Antibody Fv variants against a Paenibacillus FeS cluster biogenesis domain-containing protein

Target sequence: MMIQLTEAAEQKLKGKLSNSPGVIRLIHDSEGCGCVMSAVPGLEIIEQPGENDVALDTKASYPIYMSRNHEVFFEEALMLDLNSSGLHFRLSSTGQTYSTNVKLVDRRLKA

Starting Fv, with its heavy (HC) and light (LC) chains each numbered sequentially: VH: DVQLQESGPSLVKPSQTLSLTCSVTGDSITSGRWSWIRKFPGNRLEYMGYVHYDGTAYYNPSLKSRISITRDTSKNQYYLDLNSVTTEDTATYYCANRNFRYWGQGTLVTVSA VL: DIVLTQSPATLSVTPGNSVSLSCRASQSVFEFLHWYQQKSHESPRLLIKFADFLLSGIPSRFSGSGSGTDFTLSINSVETEDFGMYFCQQRVILPLTFGGGTKLEIK

In silico complex, binder last:
Amino acid sequence: MMIQLTEAAEQKLKGKLSNSPGVIRLIHDSEGCGCVMSAVPGLEIIEQPGENDVALDTKASYPIYMSRNHEVFFEEALMLDLNSSGLHFRLSSTGQTYSTNVKLVDRRLKA
Amino acid sequence: DVQLQESGPSLVKPSQTLSLTCSVTGDSITSGRWSWIRKFPGNRLEYMGYVHYDGTAYYNPSLKSRISITRDTSKNQYYLDLNSVTTEDTATYYCANRNFRYWGQGTLVTVSA
Amino acid sequence: DIVLTQSPATLSVTPGNSVSLSCRASQSVFEFLHWYQQKSHESPRLLIKFADFLLSGIPSRFSGSGSGTDFTLSINSVETEDFGMYFCQQRVILPLTFGGGTKLEIK
Repeated sequence: MMIQLTEAAEQKLKGKLSNSPGVIRLIHDSEGCGCVMSAVPGLEIIEQPGENDVALDTKASYPIYMSRNHEVFFEEALMLDLNSSGLHFRLSSTGQTYSTNVKLVDRRLKA
Repeated sequence: DVQLQESGPSLVKPSQTLSLTCSVTGDSITSGRWSWIRKFPGNRLEYMGYVHYDGTAYYNPSLKSRISITRDTSKNQYYLDLNSVTTEDTATYYCANRNFRYWGQGTLVTVSA
Repeated sequence: DIVLTQSPATLSVTPGNSVSLSCRASQSVFEFLHWYQQKSHESPRLLIKFADFLLSGIPSRFSGSGSGTDFTLSINSVETEDFGMYFCQQRVILPLTFGGGTKLEIK
């Protein structure tokens, strides 16, 4: 499974990683405020990949992972851009747009 | 240190089923997608399909109902069955992992009366 | 299906010279175009992923460029170990497809 980032998306994620250790994880099931159970894509920053995380094939300068349990929800070739507002992300494949409002949540512990 | 190795007969008669095994060491087939590719005489490569870790499969429409790709996670193996073969199915058959970084050595299968 | 057309079919070169191999797609494959080398009696070897990303362990004389429909593999100062077949592959639309190949041969 592959993911291509536009330069804008790559730079925004790199800025959110900052100088702290961390990796990017793409997820398929997120909880919004109010604990809504919906099947939407999301992005996380985590300290390190877990046992069930698999690396996506990418040329980004930092690792991008996904839980192997979520692989079935995505096509083989993924594209990540900033959305029209520039605040969140647009995740698509060549055949569909999964979401234009993919949010990034930093799950790393505070110092 | 991921290794894939094809095994099976090198000669199959027309109208029979071609059956191959890919044995995987150094990685688990419970993750990702596992592919079959063949190379015809004359160096044409054809992607045949894959099996996903959950047992679902994709087949190239050019092979239609002739192809089946299955797996056995307890043996860390996946399989190719190609039914009703003709001499046009003579090729070197490869197995490969999901990002095509690791390939088996290939096995030549000749379909001949 | 996406058709990948490689040219030339055969490229004869004296070692030390540089060459460029072309791959053209029948529709956009974005940057999801990959290059392989296959020597006689060997399996394909992935050289370049995502059009221009050179894999670790591949000599720096190899490079790739292009996006959309037009792609190039370049070999600067060809060495004798570089002779063999070169294939492009797209992974954006199933079925995955390969180009017809370019044979790189001496002289």

All structures and binding outcomes here were computed, and none was measured.

The variant combining HC p.Arg33Ser and LC p.Arg91Phe was flagged as sharply down in predicted affinity against the baseline, the best design so far and here the starting Fv. HC Arg33 in CDR-H1 had formed a salt bridge with target Glu76, while LC Arg91 in CDR-L3 had paired with target Asp57 and rested against Met2. The variant had no reliable pose. Removing positive charges opposite acidic residues was a plausible cause, though neither mutation was tested alone.

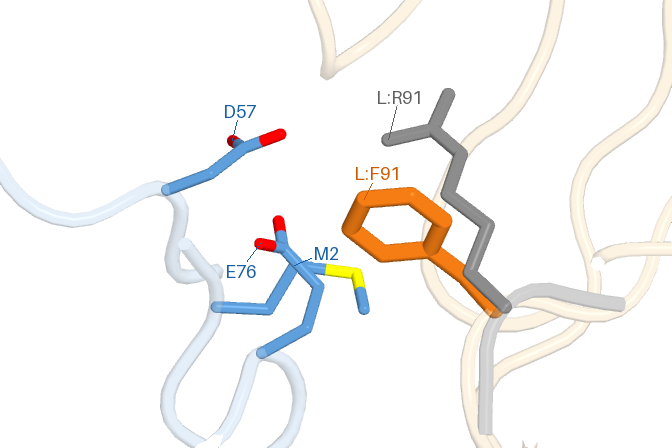
LC p.Arg91Phe laid onto the earlier design's pose near target Met2, Asp57 and Glu76, with the old side chain gray, the new one orange and target residues blue. Dashes in these pictures mark polar contacts in a single prediction; the description keeps to bonds found in a majority of the models.

With LC p.Val92Gln, the binder was predicted to grip the target far worse. The CDR-L3 valine had packed against Thr94 in a target loop, and the glutamine variant could not be placed with confidence. A longer, polar side chain probably suited this small nonpolar contact poorly.

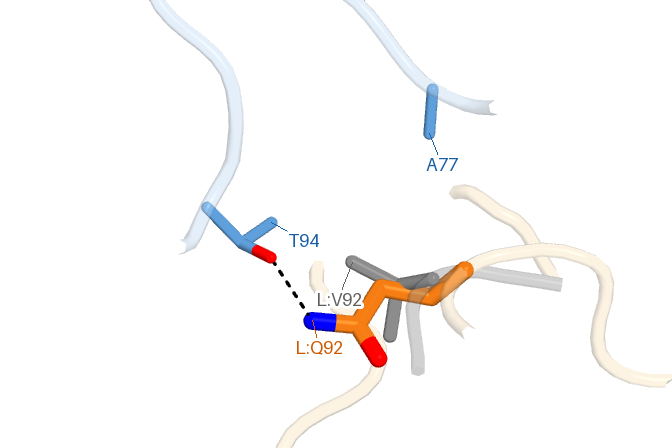
LC p.Val92Gln with target Ala77 and Thr94.

With LC p.Glu31Trp, the binder was expected to bind much less avidly. In CDR-L1, Glu31 had lain against target Gln4, hydrogen-bonded to it and formed a salt bridge with target Lys59. No dependable binding mode emerged with tryptophan, whose bulky, uncharged ring seemed a poor substitute for a carboxylate between polar partners.

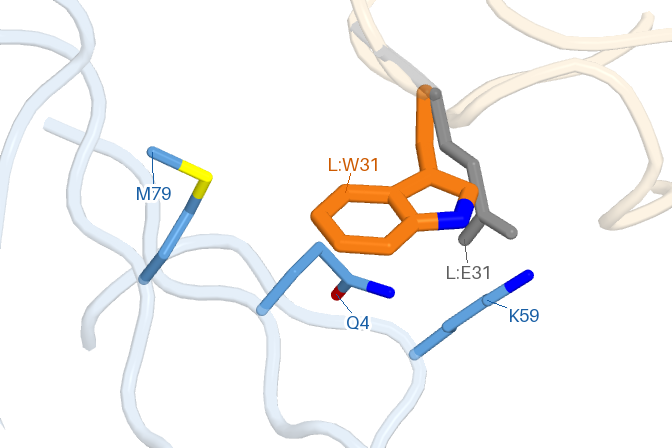
LC p.Glu31Trp with target Gln4, Lys59 and Met79.

The modelled grip of the variant carrying HC p.Gly32Lys and LC p.Asp52Gln loosened greatly. HC Gly32 in CDR-H1 had only grazed target Glu71, whereas LC Asp52 in CDR-L2 had made a salt bridge with target Lys59. The variant's placement was uncertain. Either the lost charge pair or a long side chain in place of glycine could have been responsible.

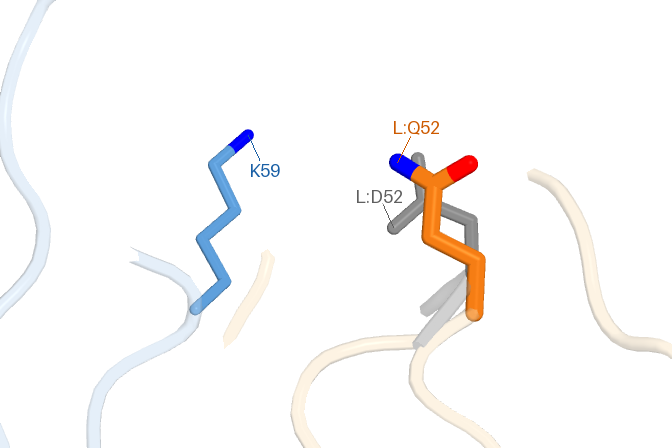
LC p.Asp52Gln with target Lys59.

The binder bearing LC p.Phe32Met and LC p.Phe50His fell far short of the baseline in predicted binding. Phe32 in CDR-L1 had covered the target's strand residues Met2, Gln4, Ala77 and Met79. Phe50 in CDR-L2 had lain against target Met2 and the Asp57, Thr58 and Lys59 loop. No convincing complex was obtained, perhaps because flexible methionine and smaller, polar histidine could not reproduce that broad aromatic packing. Their separate effects were unresolved.

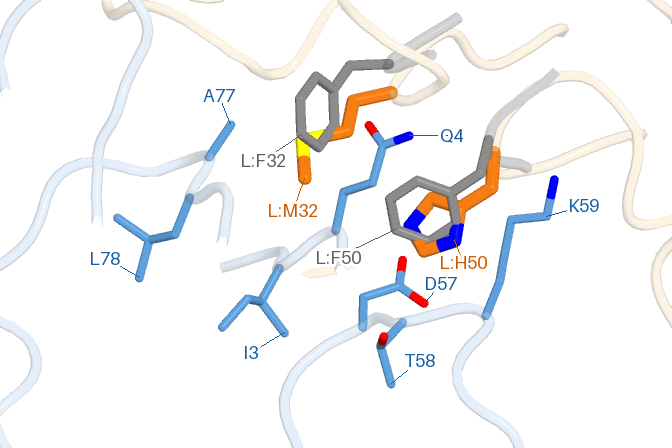
LC p.Phe32Met and LC p.Phe50His with target residues including Gln4, Asp57, Lys59 and Ala77.

The HC p.Arg98Ser variant was computed to bind about as tightly as the baseline, which was retained. Arg98 in CDR-H3 had only brushed target Met1, Val54 and Glu76, and serine made no consistent contact, suggesting that the arginine contributed little here. The salt bridge from LC Glu31 to target Lys59 also disappeared without evident cost, so the earlier tryptophan result probably reflected more than lost charge.

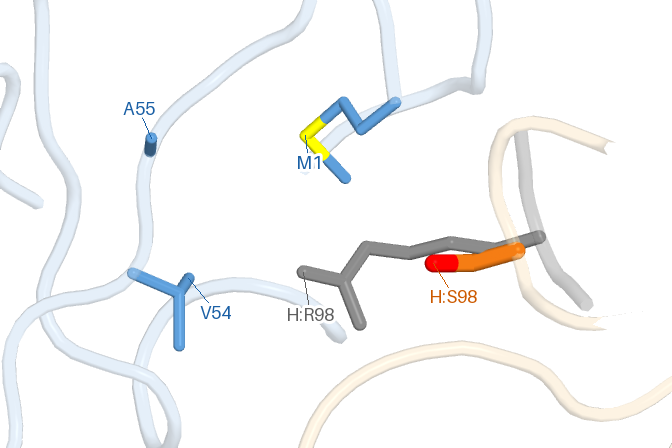
HC p.Arg98Ser with target Met1, Val54 and Ala55.

For HC p.Thr30Gln, predicted affinity was flat, and the mutation was not kept. Thr30 in CDR-H1 had hydrogen-bonded to Arg68 on a target helix. Gln30 reached the same residue through its own backbone, and since that bond needs no particular side chain, the exchange may have mattered little.

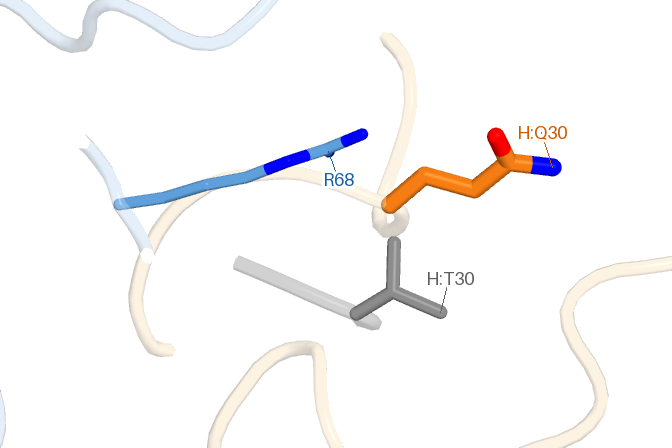
HC p.Thr30Gln with target Arg68.

With LC p.Phe32Leu, the modelled binder gripped the target far worse. The ring's packing across target Met2, Gln4, Ala77 and Met79 gave way to an unreliable pose. This mutation isolated position 32 and suggested that hydrophobicity alone was insufficient, since leucine is nonpolar but lacks the broad, flat face of phenylalanine.

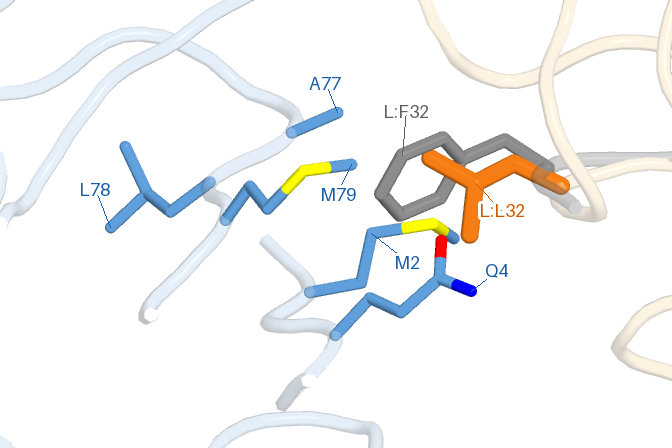
LC p.Phe32Leu with target Met2, Gln4, Ala77, Leu78 and Met79.

With HC p.Asn99Met and LC p.His34Tyr, the binder was expected to bind far less avidly. HC Asn99 in CDR-H3 had made only slight contact with target Asp57, as had LC His34 in CDR-L1 with target Met2. The variant did not dock convincingly, and such faint contacts did not explain the loss. The larger side chains may have crowded the interface or disturbed the binder's loops.

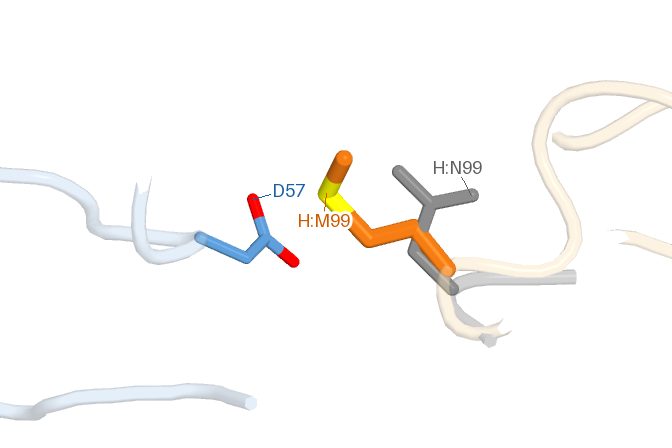
HC p.Asn99Met with target Asp57.

The predicted grip of the LC p.Ile93Phe variant neither tightened nor loosened, leaving the baseline unchanged. Both side chains at this CDR-L3 position only skimmed target Thr94, so the ring apparently found little extra surface. Elsewhere, HC Arg98 gained a salt bridge with target Glu76, while LC Glu31 lost its bridge with target Lys59.

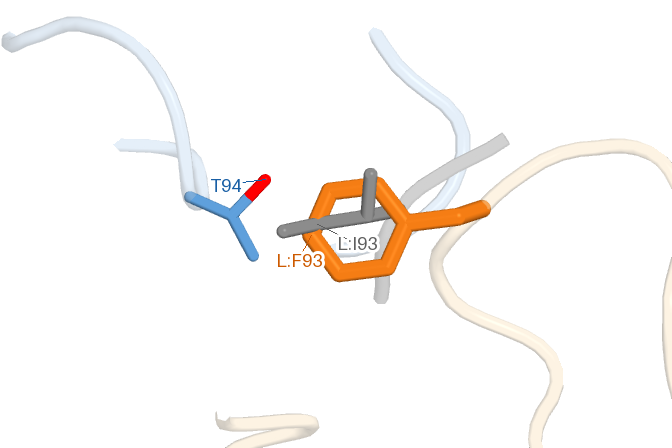
LC p.Ile93Phe with target Thr94.

The binder bearing LC p.Val92Ile outperformed the baseline in predicted binding and replaced it. Valine had packed against target Thr94, and isoleucine kept that contact while also reaching target Ala77. Unlike glutamine, it preserved the branched, nonpolar character of the position, and its extra carbon plausibly filled a small gap.

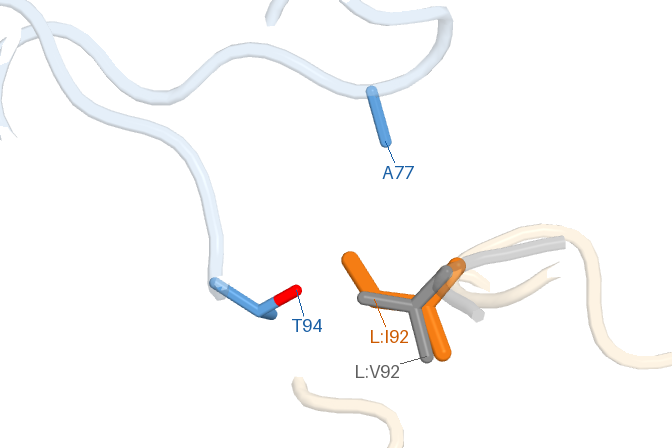
LC p.Val92Ile with target Ala77 and Thr94.

The LC p.Glu31Asp variant was computed to bind more tightly than the baseline and was carried forward. Aspartate retained glutamate's hydrogen bond to target Gln4 and salt bridge with target Lys59, so the contacts alone did not explain the gain. A shorter side chain may have held the carboxylate in place with less loss of flexibility.

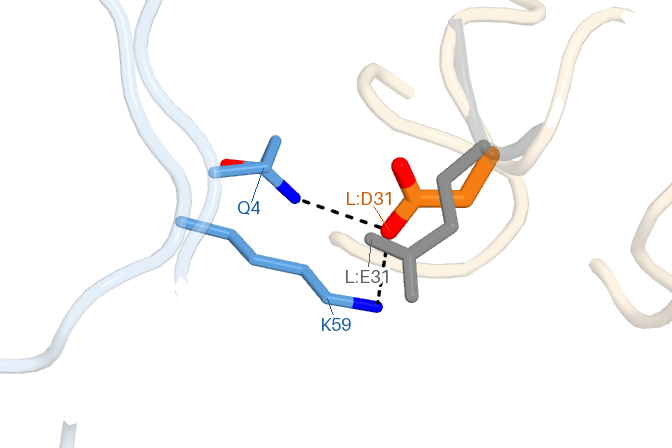
LC p.Glu31Asp with target Gln4 and Lys59.

For HC p.Tyr53Phe with HC p.Phe100His, predicted affinity was up, and both mutations entered the baseline. Tyr53 in CDR-H2 had hydrogen-bonded to the backbone of target Arg68, whereas phenylalanine packed against that residue, suggesting that the hydroxyl was dispensable. Position 100 in CDR-H3 had no persistent target contact before or after. HC Arg98 gained a salt bridge with target Glu76, and LC Arg91 lost its bridge with target Asp57. The gain could not be assigned to either mutation alone.

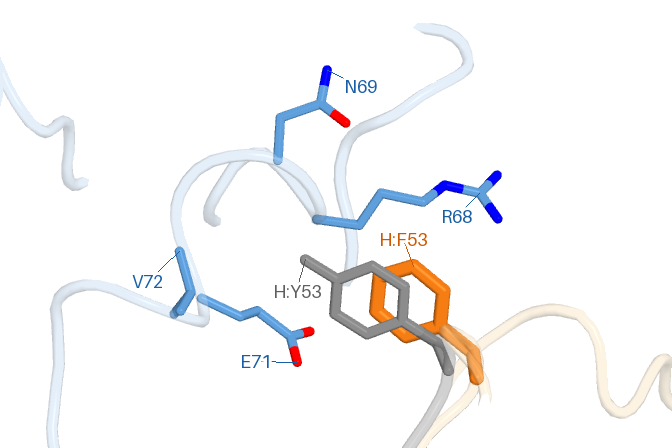
HC p.Tyr53Phe with target Arg68, Asn69, Glu71 and Val72.

With HC p.His52Leu and LC p.Phe30Asn, the binder was predicted to grip the target better and became the baseline. In CDR-H2, the hydrogen bond from His52 to target Glu71 was replaced by leucine packing against the same residue. In CDR-L1, Phe30 had rested on target Met79, which asparagine scarcely reached.

The surrounding contacts shifted too. HC Thr30 hydrogen-bonded to target Arg68, HC Arg33 gained a hydrogen bond to the backbone of target Phe74, and HC Phe53 reached target Asn69. HC Arg98 lost its packing against target Met1 and its salt bridges with Glu71 and Glu76. The heavy chain may have settled more favorably against the helix, but the contribution of each mutation was unknown.

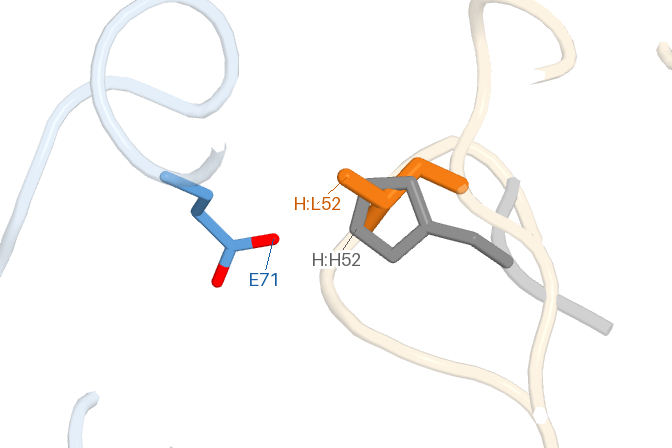
HC p.His52Leu with target Glu71.

With HC p.Asn99Ser and LC p.Asp31Glu, the binder was expected to bind much less avidly, so neither was kept. HC Asn99 had by now packed against target Asp57, and the smaller serine hardly reached it. LC Glu31 preserved aspartate's contacts with target Gln4 and Lys59. Both the lost packing and the return to glutamate, previously the less favored acid, could have contributed.

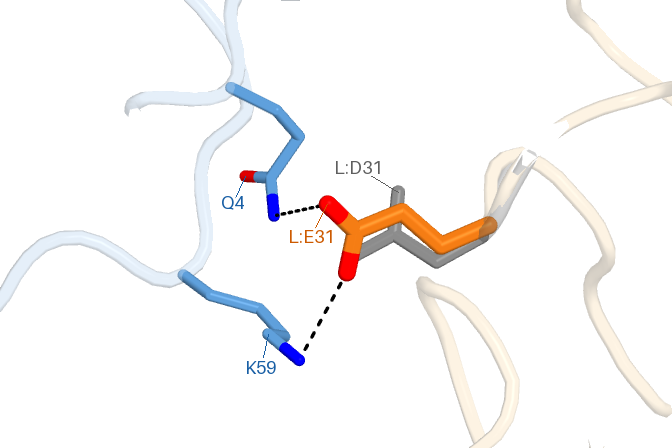
LC p.Asp31Glu with target Gln4 and Lys59.

The modelled grip of the HC p.Leu52Asp variant loosened, and leucine stayed. Where leucine had packed against target Glu71, aspartate brought a like charge close and probably repelled it. The hydrogen bonds from HC Thr30 to target Arg68 and from HC Arg33 to target Phe74 were lost, along with HC Phe53 packing against target Asn69. HC Ser31 gained a backbone hydrogen bond to target Arg68, and HC Arg98 regained target Met1 and Glu71, but these apparently did not compensate.

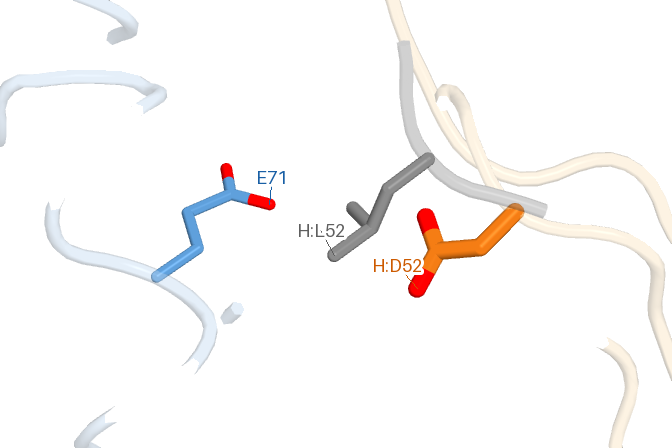
HC p.Leu52Asp with target Glu71.

The binder bearing LC p.Phe32His performed far below the baseline in predicted binding. Phenylalanine had still spanned target Met2, Gln4, Ala77 and Met79, while histidine yielded no trustworthy pose. A flat ring alone seemed insufficient, presumably because histidine was too small and polar for this largely nonpolar patch.

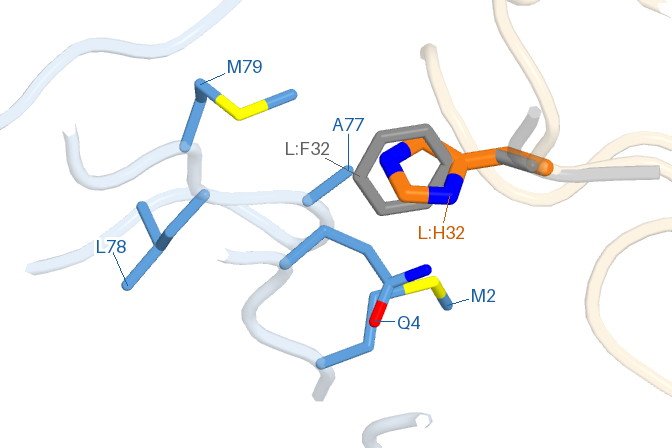
LC p.Phe32His with target Met2, Gln4, Ala77, Leu78 and Met79.

The LC p.Phe32Arg variant was computed to bind far less tightly than the baseline. Phenylalanine's packing on the same target strands was again replaced by an uncertain placement. Arginine offered size, but its flexible, charged side chain probably matched the methionine and alanine surface poorly.

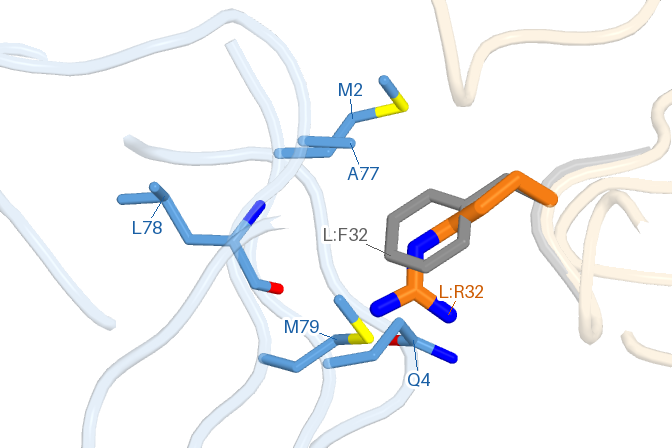
LC p.Phe32Arg laid onto the earlier design's pose near target Met2, Gln4, Ala77, Leu78 and Met79.

The best design overall carried HC p.His52Leu, p.Tyr53Phe and p.Phe100His together with LC p.Phe30Asn, p.Glu31Asp and p.Val92Ile. It was predicted to bind far better than the starting Fv, with a confidently modelled interface.

Final sequence: VH: DVQLQESGPSLVKPSQTLSLTCSVTGDSITSGRWSWIRKFPGNRLEYMGYVLFDGTAYYNPSLKSRISITRDTSKNQYYLDLNSVTTEDTATYYCANRNHRYWGQGTLVTVSA VL: DIVLTQSPATLSVTPGNSVSLSCRASQSVNDFLHWYQQKSHESPRLLIKFADFLLSGIPSRFSGSGSGTDFTLSINSVETEDFGMYFCQQRIILPLTFGGGTKLEIK

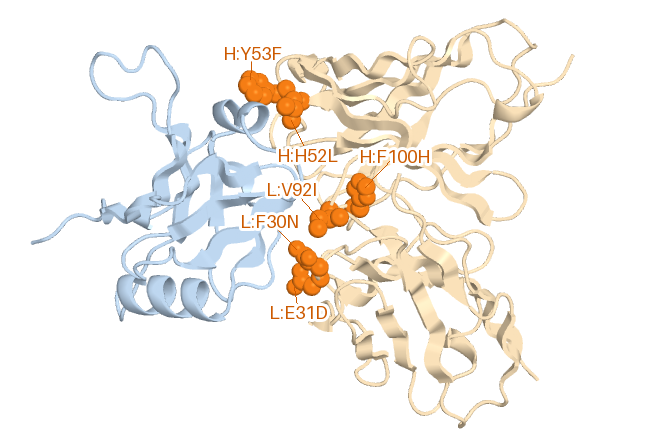
The whole final complex, with the target pale blue, the binder pale orange and side chains that differ from the start as orange spheres.

For this target, the predictions favored a large, flat, nonpolar ring at LC 32, over target Met2, Gln4, Ala77 and Met79. No replacement tried matched phenylalanine. LC Phe50 and Phe53 extended the aromatic packing to target Lys59, and a branched nonpolar residue at LC 92, preferably isoleucine, suited target Thr94.

Around that packing, the favored design matched the target's charges. LC Asp31 and Asp52 paired with target Lys59, with the short acid at 31 also bonding to target Gln4. LC Lys49 paired with target Asp57, which HC Asn99 packed against, and HC Arg33 and LC Arg91 met target Glu76. On the target helix, HC Leu52 lay against Glu71, HC Phe53 covered Arg68 and Asn69, and HC Thr30 hydrogen-bonded to Arg68. Support for many of these choices came only from paired mutations or modelled contacts.

The predictions argued against leucine, histidine or arginine at LC 32, tryptophan at LC 31, glutamine at LC 92, an acid at HC 52 beside target Glu71, and removing HC Arg33 and LC Arg91 together. HC 30, HC 98 and LC 93 tolerated the mutations tried but gained nothing from them.